Designing an antibody Fv against a bacterial rubrerythrin diiron-binding domain-containing protein

Target sequence: MIAHDETQVWRLIMDVYEFAMQMEKDGEEHYLDLVKRSSSPGLQKIFTLLAGEEVEHYKYIDQLRQQSAVPQVKNRKVLKNVRNIFIEMREQKEATQAETAITIDAYRHARDIEEKSKTFYLERAKETKDGKIKLIFEQLAAEEEKHLHIMQNIVDFVSRSDPGNWLENAEWHHIDEY

Starting heavy and light chains, each numbered sequentially: VH: QVQLQESGPGLVKPSETLSLTCTVSGGSIIENFVGWGWIRQPPGKGLEWIGSINRLGNTFYNPSLKSRVTISVDTSKNQFSLKMNSMTAADTAVYYCAREKQTISFTQGFKVKIYFDYWGQGTLVTVSS VL: QSALTQPPSVSGAPGQRVAISCTGSSANIGARSSAHWYQQLPRTAPKLLIYGNSKRPSGVPDRFSGSQSGTSASLVITGLQPEDEADYFCQSFDISLLASVFGTGTKVTVL

Backbone model:
């Protein structure tokens, strides 16, 4: 039974860089879909920011695939930028309307994708013997961990029985301490 | 826009080898996320996948044909080819080449999406004594 | 070979709705692999009609729709038109065989 581990079939279809590039492109497209689904201007800004992060990851992998100079994964301060967006939402008194169950499930799906992306990069880092490539994969895994953290917080906030209070809650103040 | 054109003999004698070539224009044979496939259709019947090759040179063959089929790529000519040994009358069919999208959807739980988005016009191959 | 199973034919009057089923297995339709659909007009090459279960390529009218449930896929044609008279094939990649598999084909007749 080959279907036991679907994550292994890709090795027969494409190389690791093509797989990673497809993974990042799918992530970008999913976040842009969340922009369309969300009724919150602040969350739309966050999802737009995260879509841009996936574009940068795609570019890093493409550079590795082309055997260009090894790129340095930049600290793009994504956690701090997200915290600043929450501050703007509160200052503008953005209404925190309840999201539909379908929309909340789409946010959970994005969180789950980020966890799988992180795991993928960690596993590839363990497999390579090239120390420079290993470091890049570890850095990308750390970036996906930040995205996972952001999406887990959003899911937790919008899933509360009293979602109108989460902007007043102190919990998002700590999102950039990660 | 990508275009594909089959070329090769229209008549093959029983027990001989069929050799077909597909020429790709308007795109590169080494494009990311694509591979190249051969599909045939006996007259009045359905479609049968013969095999495919990906950018890495990995080949996938219909298990029922695997022992007689070879697919190869010539990147310098932007072409890929089919060789099929030991032809019989049952192999009489229209033979198509096609571009194969080779992707995985991560947003749907690592669901494989492998399909044929551009097809050649097809070439009739008759196996006759 | 174990192909994806389709009804041999369906028919409908102009303007009506027809549906074509495509039945596979867990190795080729469902959680692990998507279904795709092709339209083949007489004496022409097949053309991609639906991919990824439900997506339409540019130029395909929205009266064509696709869906997947369990190990089956469905192609629906609403507002049936005379030019829709053709053979329709589903296709997927079987991850156990590492092979593309086509459906048995369905002839759509417009009455």
């Amino acid at each position: 039974m080959i279907a036991h581990d679907e994550t292994q079939v890709w090795r027969l279809i494409m190389d690791v860089y093509e797989f990673a590039m497809q993974m990042e492109k799918d992530g970008e497209e999913h976040y842009l879909d969340l922009v369309k689904r969300s009724s919150s201007p602040g969350l739309q800004k966050i999802f737009t920011l995260l879509a841009g992060e996936e574009v940068e990851h795609y570019k890093y992998i493409d550079q590795l695939r082309q055997q260009s100079a090894v790129p340095q994964v930049k600290n793009r301060k994504v956690l701090k930028n997200v915290r600043n967006i929450f501050i703007e939402m509160r200052e503008q008194k953005e209404a925190t309307q309840a999201e539909t169950a379908i929309t909340i499930d789409a946010y959970r799906h994005a969180r789950d994708i980020e966890e799988k992306s992180k795991t993928f990069y960690l596993e590839r880092a363990k497999e390579t013997k090239d120390g420079k490539i290993k470091l890049i994969f570890e850095q990308l895994a750390a970036e996906e961990e930040k995205h996972l953290h952001i999406m887990q917080n959003i899911v937790d906030f919008v899933s509360r029985s009293d979602p109108g209070n989460w902007l007043e809650n102190a919990e998002w103040h700590h999102i950039d301490e990660y | 826009q990508v275009q594909l054109q089959e070329s090769g003999p229209g008549l093959v004698k029983p027990s001989e080898t069929l050799s077909l070539t597909c020429t790709v224009s308007g795109g590169s044979i080494i494009e990311n996320f694509v591979g190249w496939g051969w599909i045939r259709q006996p007259p009045g019947k359905g479609l049968e996948w013969i095999g495919s090759i990906n950018r890495l040179g990995n080949t996938f063959y219909n298990p029922s044909l695997k022992s007689r089929v070879t697919i190869s790529v010539d990147t310098s000519k932007n072409q890929f080819s089919l060789k099929m040994n030991s032809m019989t009358a049952a192999d009489t069919a229209v033979y198509y080449c096609a571009r194969e999208k080779q992707t995985i959807s991560f947003t749907q739980g690592f669901k494989v999406k492998i399909y044929f988005d551009y097809w050649g016009q097809g070439t009739l191959v008759t196996v006759s004594s | 070979q174990s192909a994806l199973t389709q009804p041999p034919s369906v028919s409908g009057a102009p303007g009506q709705r027809v549906a074509i089923s495509c039945t596979g297995s867990s190795a080729n339709i469902g959680a692990r692999s998507s279904a795709h659909w092709y339209q083949q007009l007489p004496r022409t090459a097949p053309k991609l009609l639906i991919y990824g279960n439900s997506k339409r390529p540019s130029g395909v009218p929205d009266r064509f729709s696709g869906s997947q449930s369990g190990t089956s896929a469905s192609l629906v044609i609403t507002g049936l038109q005379p030019e829709d008279e053709a053979d329709y094939f589903c296709q997927s990649f079987d991850i156990s065989l590492l092979a593309s598999v086509f459906g048995t084909g369905t002839k759509v007749t417009v009455l």

All structures and effects on binding described here come from computer prediction, not laboratory measurement.

Does the first trial, heavy S to G at position 105 with light I to G at position 95, improve on the starting design as template? No, a regression is predicted. Heavy S105 grazes target D26 and light I95 grazes target E6, while neither glycine keeps a steady contact. Heavy T107 also comes off target I113. Added loop flexibility may be responsible, though neither mutation is tested alone.

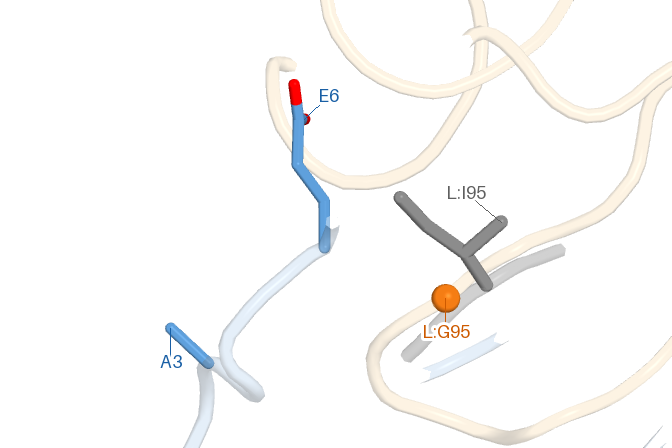
Light I to G at position 95 is shown near target A3 and E6, with the old side chain gray, the new one orange and target residues blue. The close-ups each come from a single predicted structure, whose polar contacts are dashed; the discussion ignores those that don't recur across predictions.

Is the variant with heavy T to I at position 107 expected to bind less well than the template? No, comparable binding is predicted. Both side chains rest against target D26, H30 and I113, and isoleucine adds packing on target H109. The hydrogen bond to H109 survives because it uses the binder's backbone, which may explain the tolerance. The template keeps threonine.

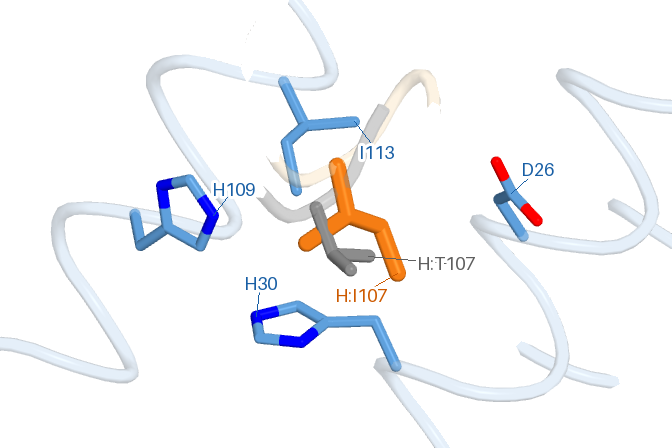
Heavy T to I at position 107 is shown with target D26, H30, H109 and I113.

Is heavy G to Y at position 109, with light L to F at position 98, likely to hurt the interaction? No, it is predicted to help, and this becomes the template. The tyrosine reaches target K116, where glycine had no steady contact. The phenylalanine extends leucine's hold on target L12 to I13, a nonpolar patch that plausibly suits a broad ring. Heavy I104 gains target V9 and I13, although heavy I114 leaves I13. Either mutation could account for the gain.

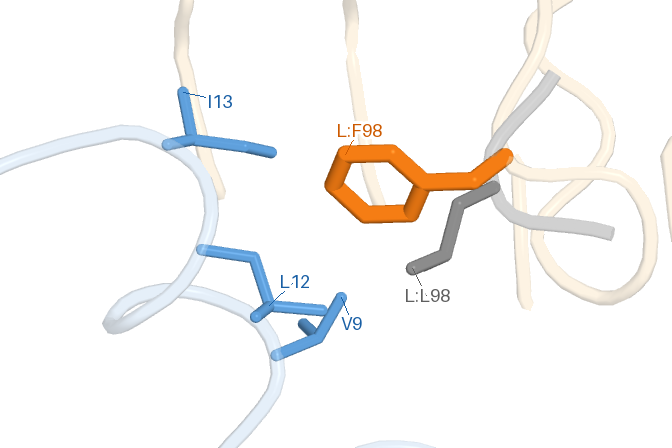
Light L to F at position 98 is shown with target V9, L12 and I13.

Does combining heavy F to W at position 33, heavy T to S at position 103 and light S to E at position 96 improve modelled binding? Yes, an improvement is predicted, and all three are carried forward. Tryptophan keeps phenylalanine's packing on target E18, M21 and Q22 and adds a hydrogen bond to the E18 backbone, something its ring NH makes possible. Heavy S103 has less contact with target Q22 than threonine did, and light position 96 has no steady contact before or after. Tryptophan looks the likeliest contributor, but this trial cannot separate them.

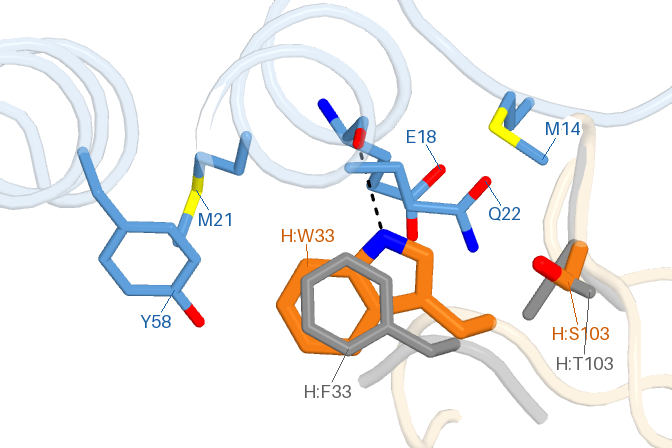
Heavy F to W at position 33 and T to S at position 103 are shown with target M14, E18, M21, Q22 and Y58.

Is heavy I to V at position 104, with heavy Y to T at position 109, expected to weaken binding? Yes, weaker binding is predicted. The shorter valine holds target W10 and F19 but no longer reaches V9 and M14. Threonine trades a faint contact with target K116 for one with E6, and heavy S105 and T107 lose hydrogen bonds to target D26. A less well filled hydrophobic patch is one plausible cause.

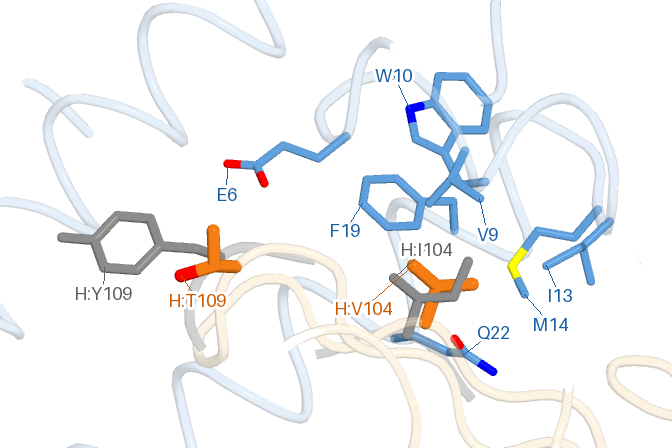
Heavy I to V at position 104 and Y to T at position 109 are shown with target E6, V9, W10, I13, M14, F19 and Q22.

Is heavy F to N at position 110, with light R to F at position 32, likely to harm the interaction? Yes, the predicted harm is large. Heavy F110 lies against target E6, T7, W10 and F19, whereas the small, polar asparagine only brushes E6 and F19. Light F32 still touches target E6 but cannot form arginine's salt bridge. Losing aromatic packing and charge pairing together probably explains the drop.

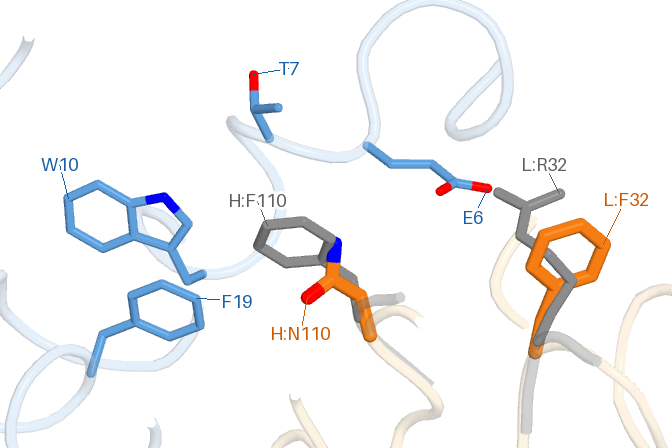
Heavy F to N at position 110 and light R to F at position 32 are shown with target E6, T7, W10 and F19.

Does heavy S to Y at position 105 represent an improvement? No, a large regression is predicted. Tyrosine packs against target D26 in place of serine's hydrogen bond. Next door, heavy F106 loses its backbone bond to D26 and its packing on target I113 and S117. The bulky ring seems to displace this part of CDR-H3, the third heavy-chain binding loop, and new contacts elsewhere do not compensate.

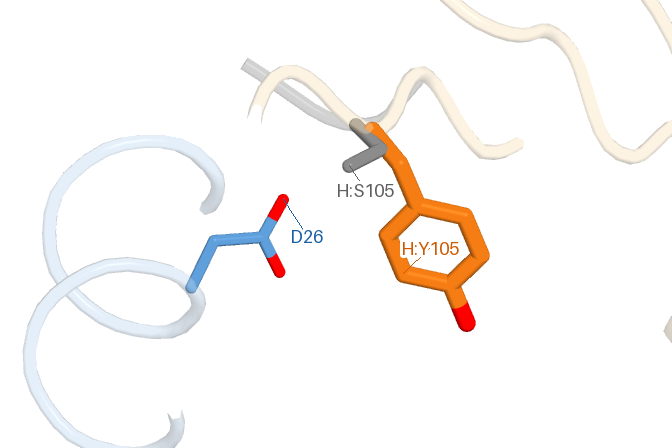
Heavy S to Y at position 105 is shown with target D26.

Is weaker binding expected from returning heavy W to F at position 33? Yes, weaker binding is predicted. Phenylalanine still covers target E18, M21 and Q22, but only its backbone can hydrogen-bond to E18. Heavy N54 and N58 also lose their bonds to the target L12 backbone. This lone reversal supports crediting tryptophan in the fourth trial, perhaps for its ring NH and larger surface.

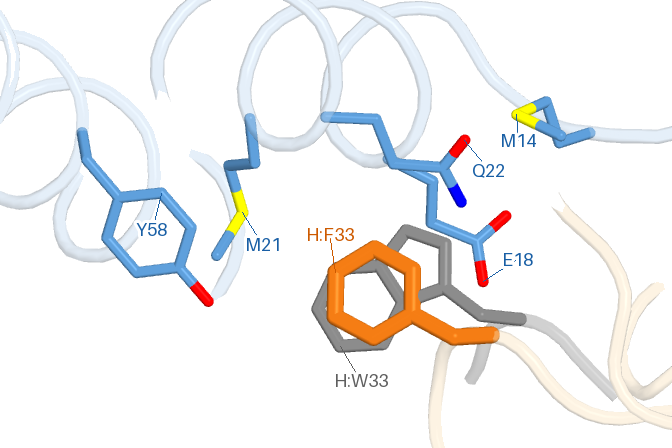
Heavy W to F at position 33 is shown with target M14, E18, M21, Q22 and Y58.

Are the heavy mutations R to E at position 55, F to L at position 60 and I to V at position 104 likely to hurt? Yes, they are predicted to. Arginine's salt bridges with target D15 and E18 give way to a negative charge beside E18. Leucine only skims target L12, on which phenylalanine rested, and valine again falls short of target V9 and M14. Each could contribute, so the charge reversal cannot take all the blame.

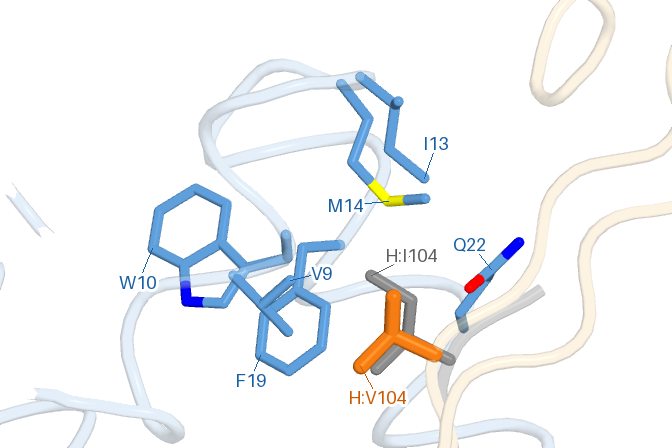
Heavy I to V at position 104 is shown with target V9, W10, I13, M14, F19 and Q22.

Does heavy S to L at position 105 improve computed binding? Yes, an improvement is predicted, and leucine joins the template. It gives up serine's hydrogen bond and makes only glancing contact with target D26, while heavy I104 regains target I13. Leucine's own contacts do not explain the gain, which may come from how the loop settles.

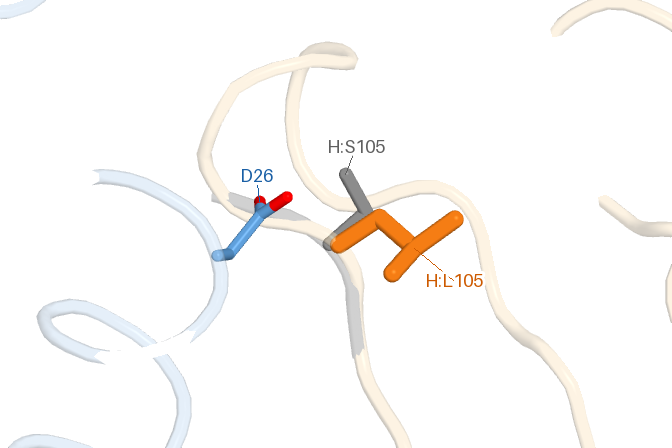
Heavy S to L at position 105 is shown with target D26.

Is the variant with heavy F to I at position 106, Y to F at position 109 and F to I at position 110 expected to bind less well? Yes, far weaker binding is predicted, and no reliable bound arrangement emerges. In the template, heavy F106 spans target F19, M23, I113, K116 and S117, heavy F110 covers E6, T7 and F19, and heavy Y109 sits at the margin. Isoleucine is also hydrophobic, so the size and flatness of the rings may matter.

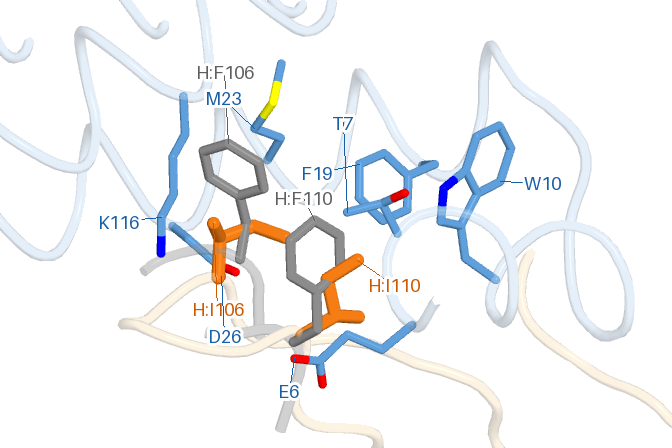
Heavy F to I at positions 106 and 110 is shown with target E6, T7, W10, F19, M23, D26 and K116.

Are the heavy mutations W to N at position 33, I to S at position 104 and Y to H at position 109 likely to hurt? Yes, the predicted loss is large, and the antibody cannot be placed with confidence. Smaller polar residues replace both the tryptophan on target E18, M21 and Q22 and the isoleucine among target V9, W10, I13, M14 and F19. Those losses presumably matter more than the change at peripheral heavy position 109.

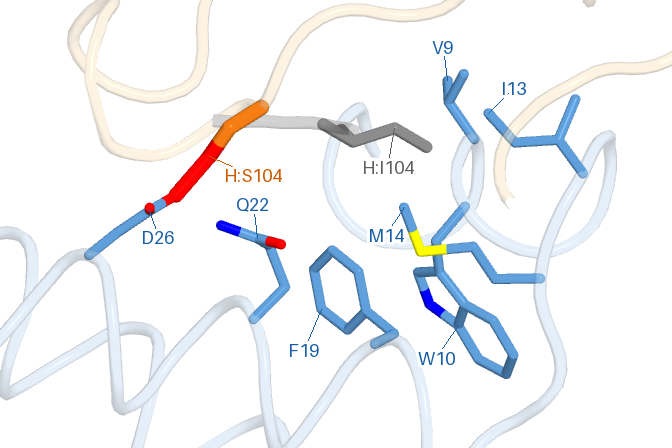
Heavy I to S at position 104 is shown with target V9, W10, I13, M14, F19, Q22 and D26.

Is heavy F to H at position 106, with light F to T at position 98, an improvement? No, a regression is predicted. Histidine keeps target M23 and I113 and adds hydrogen bonds to D26 and S117, but loses F19 and K116. Threonine just reaches target L12, where phenylalanine covered V9, L12 and I13. The new polar bonds apparently do not repay the packing lost across both sites.

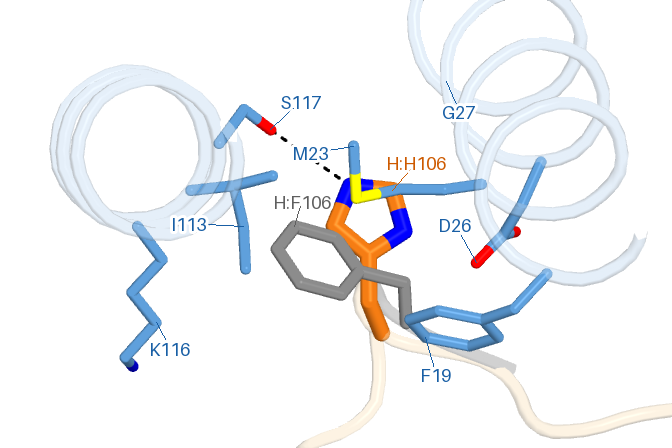
Heavy F to H at position 106 is shown with target F19, M23, D26, G27, I113, K116 and S117.

Is weaker binding expected from heavy R to T at position 55 with heavy I to D at position 104? Yes, much weaker binding is predicted, with no dependable model of the complex. Threonine cannot replace the salt bridges to target D15 and E18. Aspartate would put a charge into the nonpolar patch around target W10 and F19, which is probably costly, though its share is not isolated.

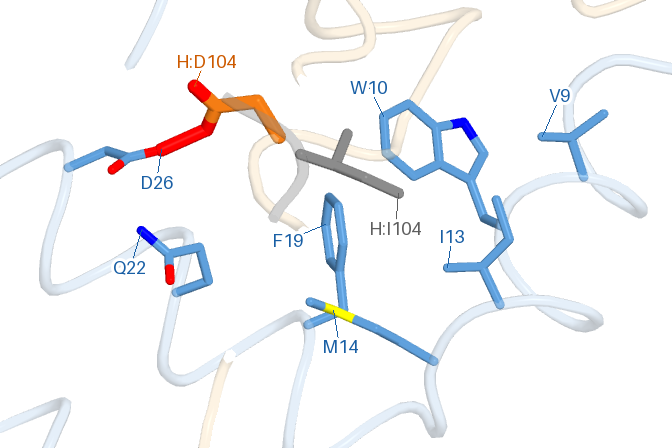
Heavy I to D at position 104 is shown with target V9, W10, I13, M14, F19, Q22 and D26.

Is heavy R to N at position 55, with light R to F at position 32, likely to hurt the interaction? Yes, it is predicted to. Asparagine offers a hydrogen bond to target E18 instead of salt bridges to D15 and E18, and phenylalanine touches target E6 without pairing with its charge. These acidic sites appear to prefer positive partners. The milder loss than in the sixth trial, which shares the light mutation, hints that heavy F110 mattered there.

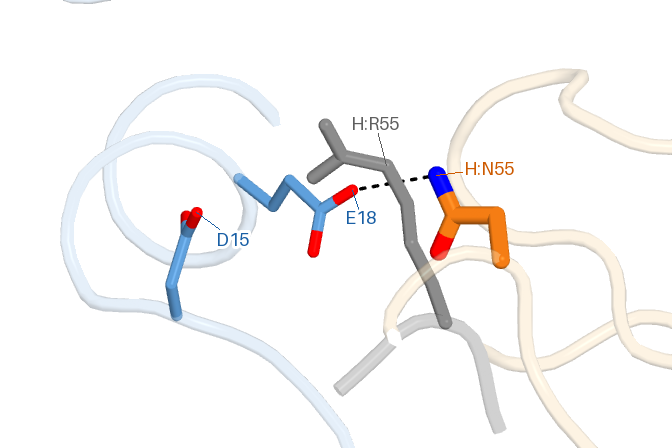
Heavy R to N at position 55 is shown with target D15 and E18.

Does heavy L to I at position 105 improve modelled binding? No, a large regression is predicted. Both isomers scarcely contact target D26, but with isoleucine, heavy T107 loses its hydrogen bonds to D26 and its packing on target H30. Isoleucine branches closer to the backbone and may distort the loop. Together with the tyrosine result, this suggests that shape counts here more than hydrophobicity.

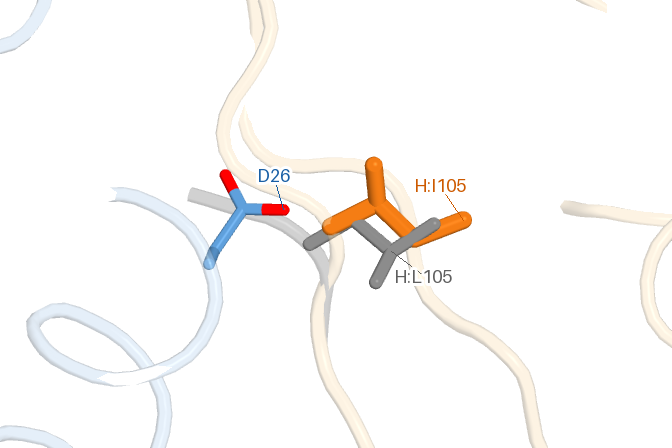
Heavy L to I at position 105 is shown with target D26.

The best design comes from the tenth trial and is predicted to bind far better than the start, with a confidently modelled interface. It carries heavy W33, S103, L105 and Y109 and light E96 and F98.

Final sequences: VH: QVQLQESGPGLVKPSETLSLTCTVSGGSIIENWVGWGWIRQPPGKGLEWIGSINRLGNTFYNPSLKSRVTISVDTSKNQFSLKMNSMTAADTAVYYCAREKQSILFTQYFKVKIYFDYWGQGTLVTVSS VL: QSALTQPPSVSGAPGQRVAISCTGSSANIGARSSAHWYQQLPRTAPKLLIYGNSKRPSGVPDRFSGSQSGTSASLVITGLQPEDEADYFCQSFDIELFASVFGTGTKVTVL

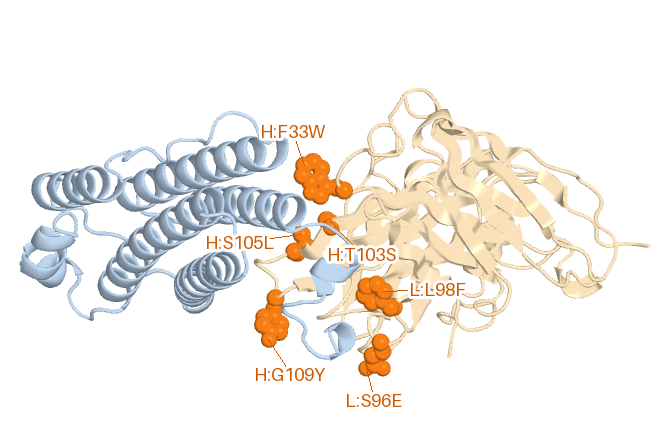
The final complex is shown with the target pale blue, the binder pale orange and side chains that differ from the start as orange spheres.

The predictions favor broad nonpolar coverage of this target: isoleucine at heavy 104 and phenylalanines at heavy 106 and 110 around target F19, with further phenylalanines at heavy 60 and light 98 on target L12. They favor arginine at heavy 55 facing target D15 and E18, and at light 32 facing target E6. These preferences rest largely on combined mutations. Single mutations support tryptophan at heavy 33, against target E18, and leucine at heavy 105, while heavy 107 accepts threonine or isoleucine. The predictions discourage shrinking the hydrophobic anchors or making them polar, removing the positive charges, and placing tyrosine or isoleucine at heavy 105, where they appear to unsettle the loop's hold on target D26.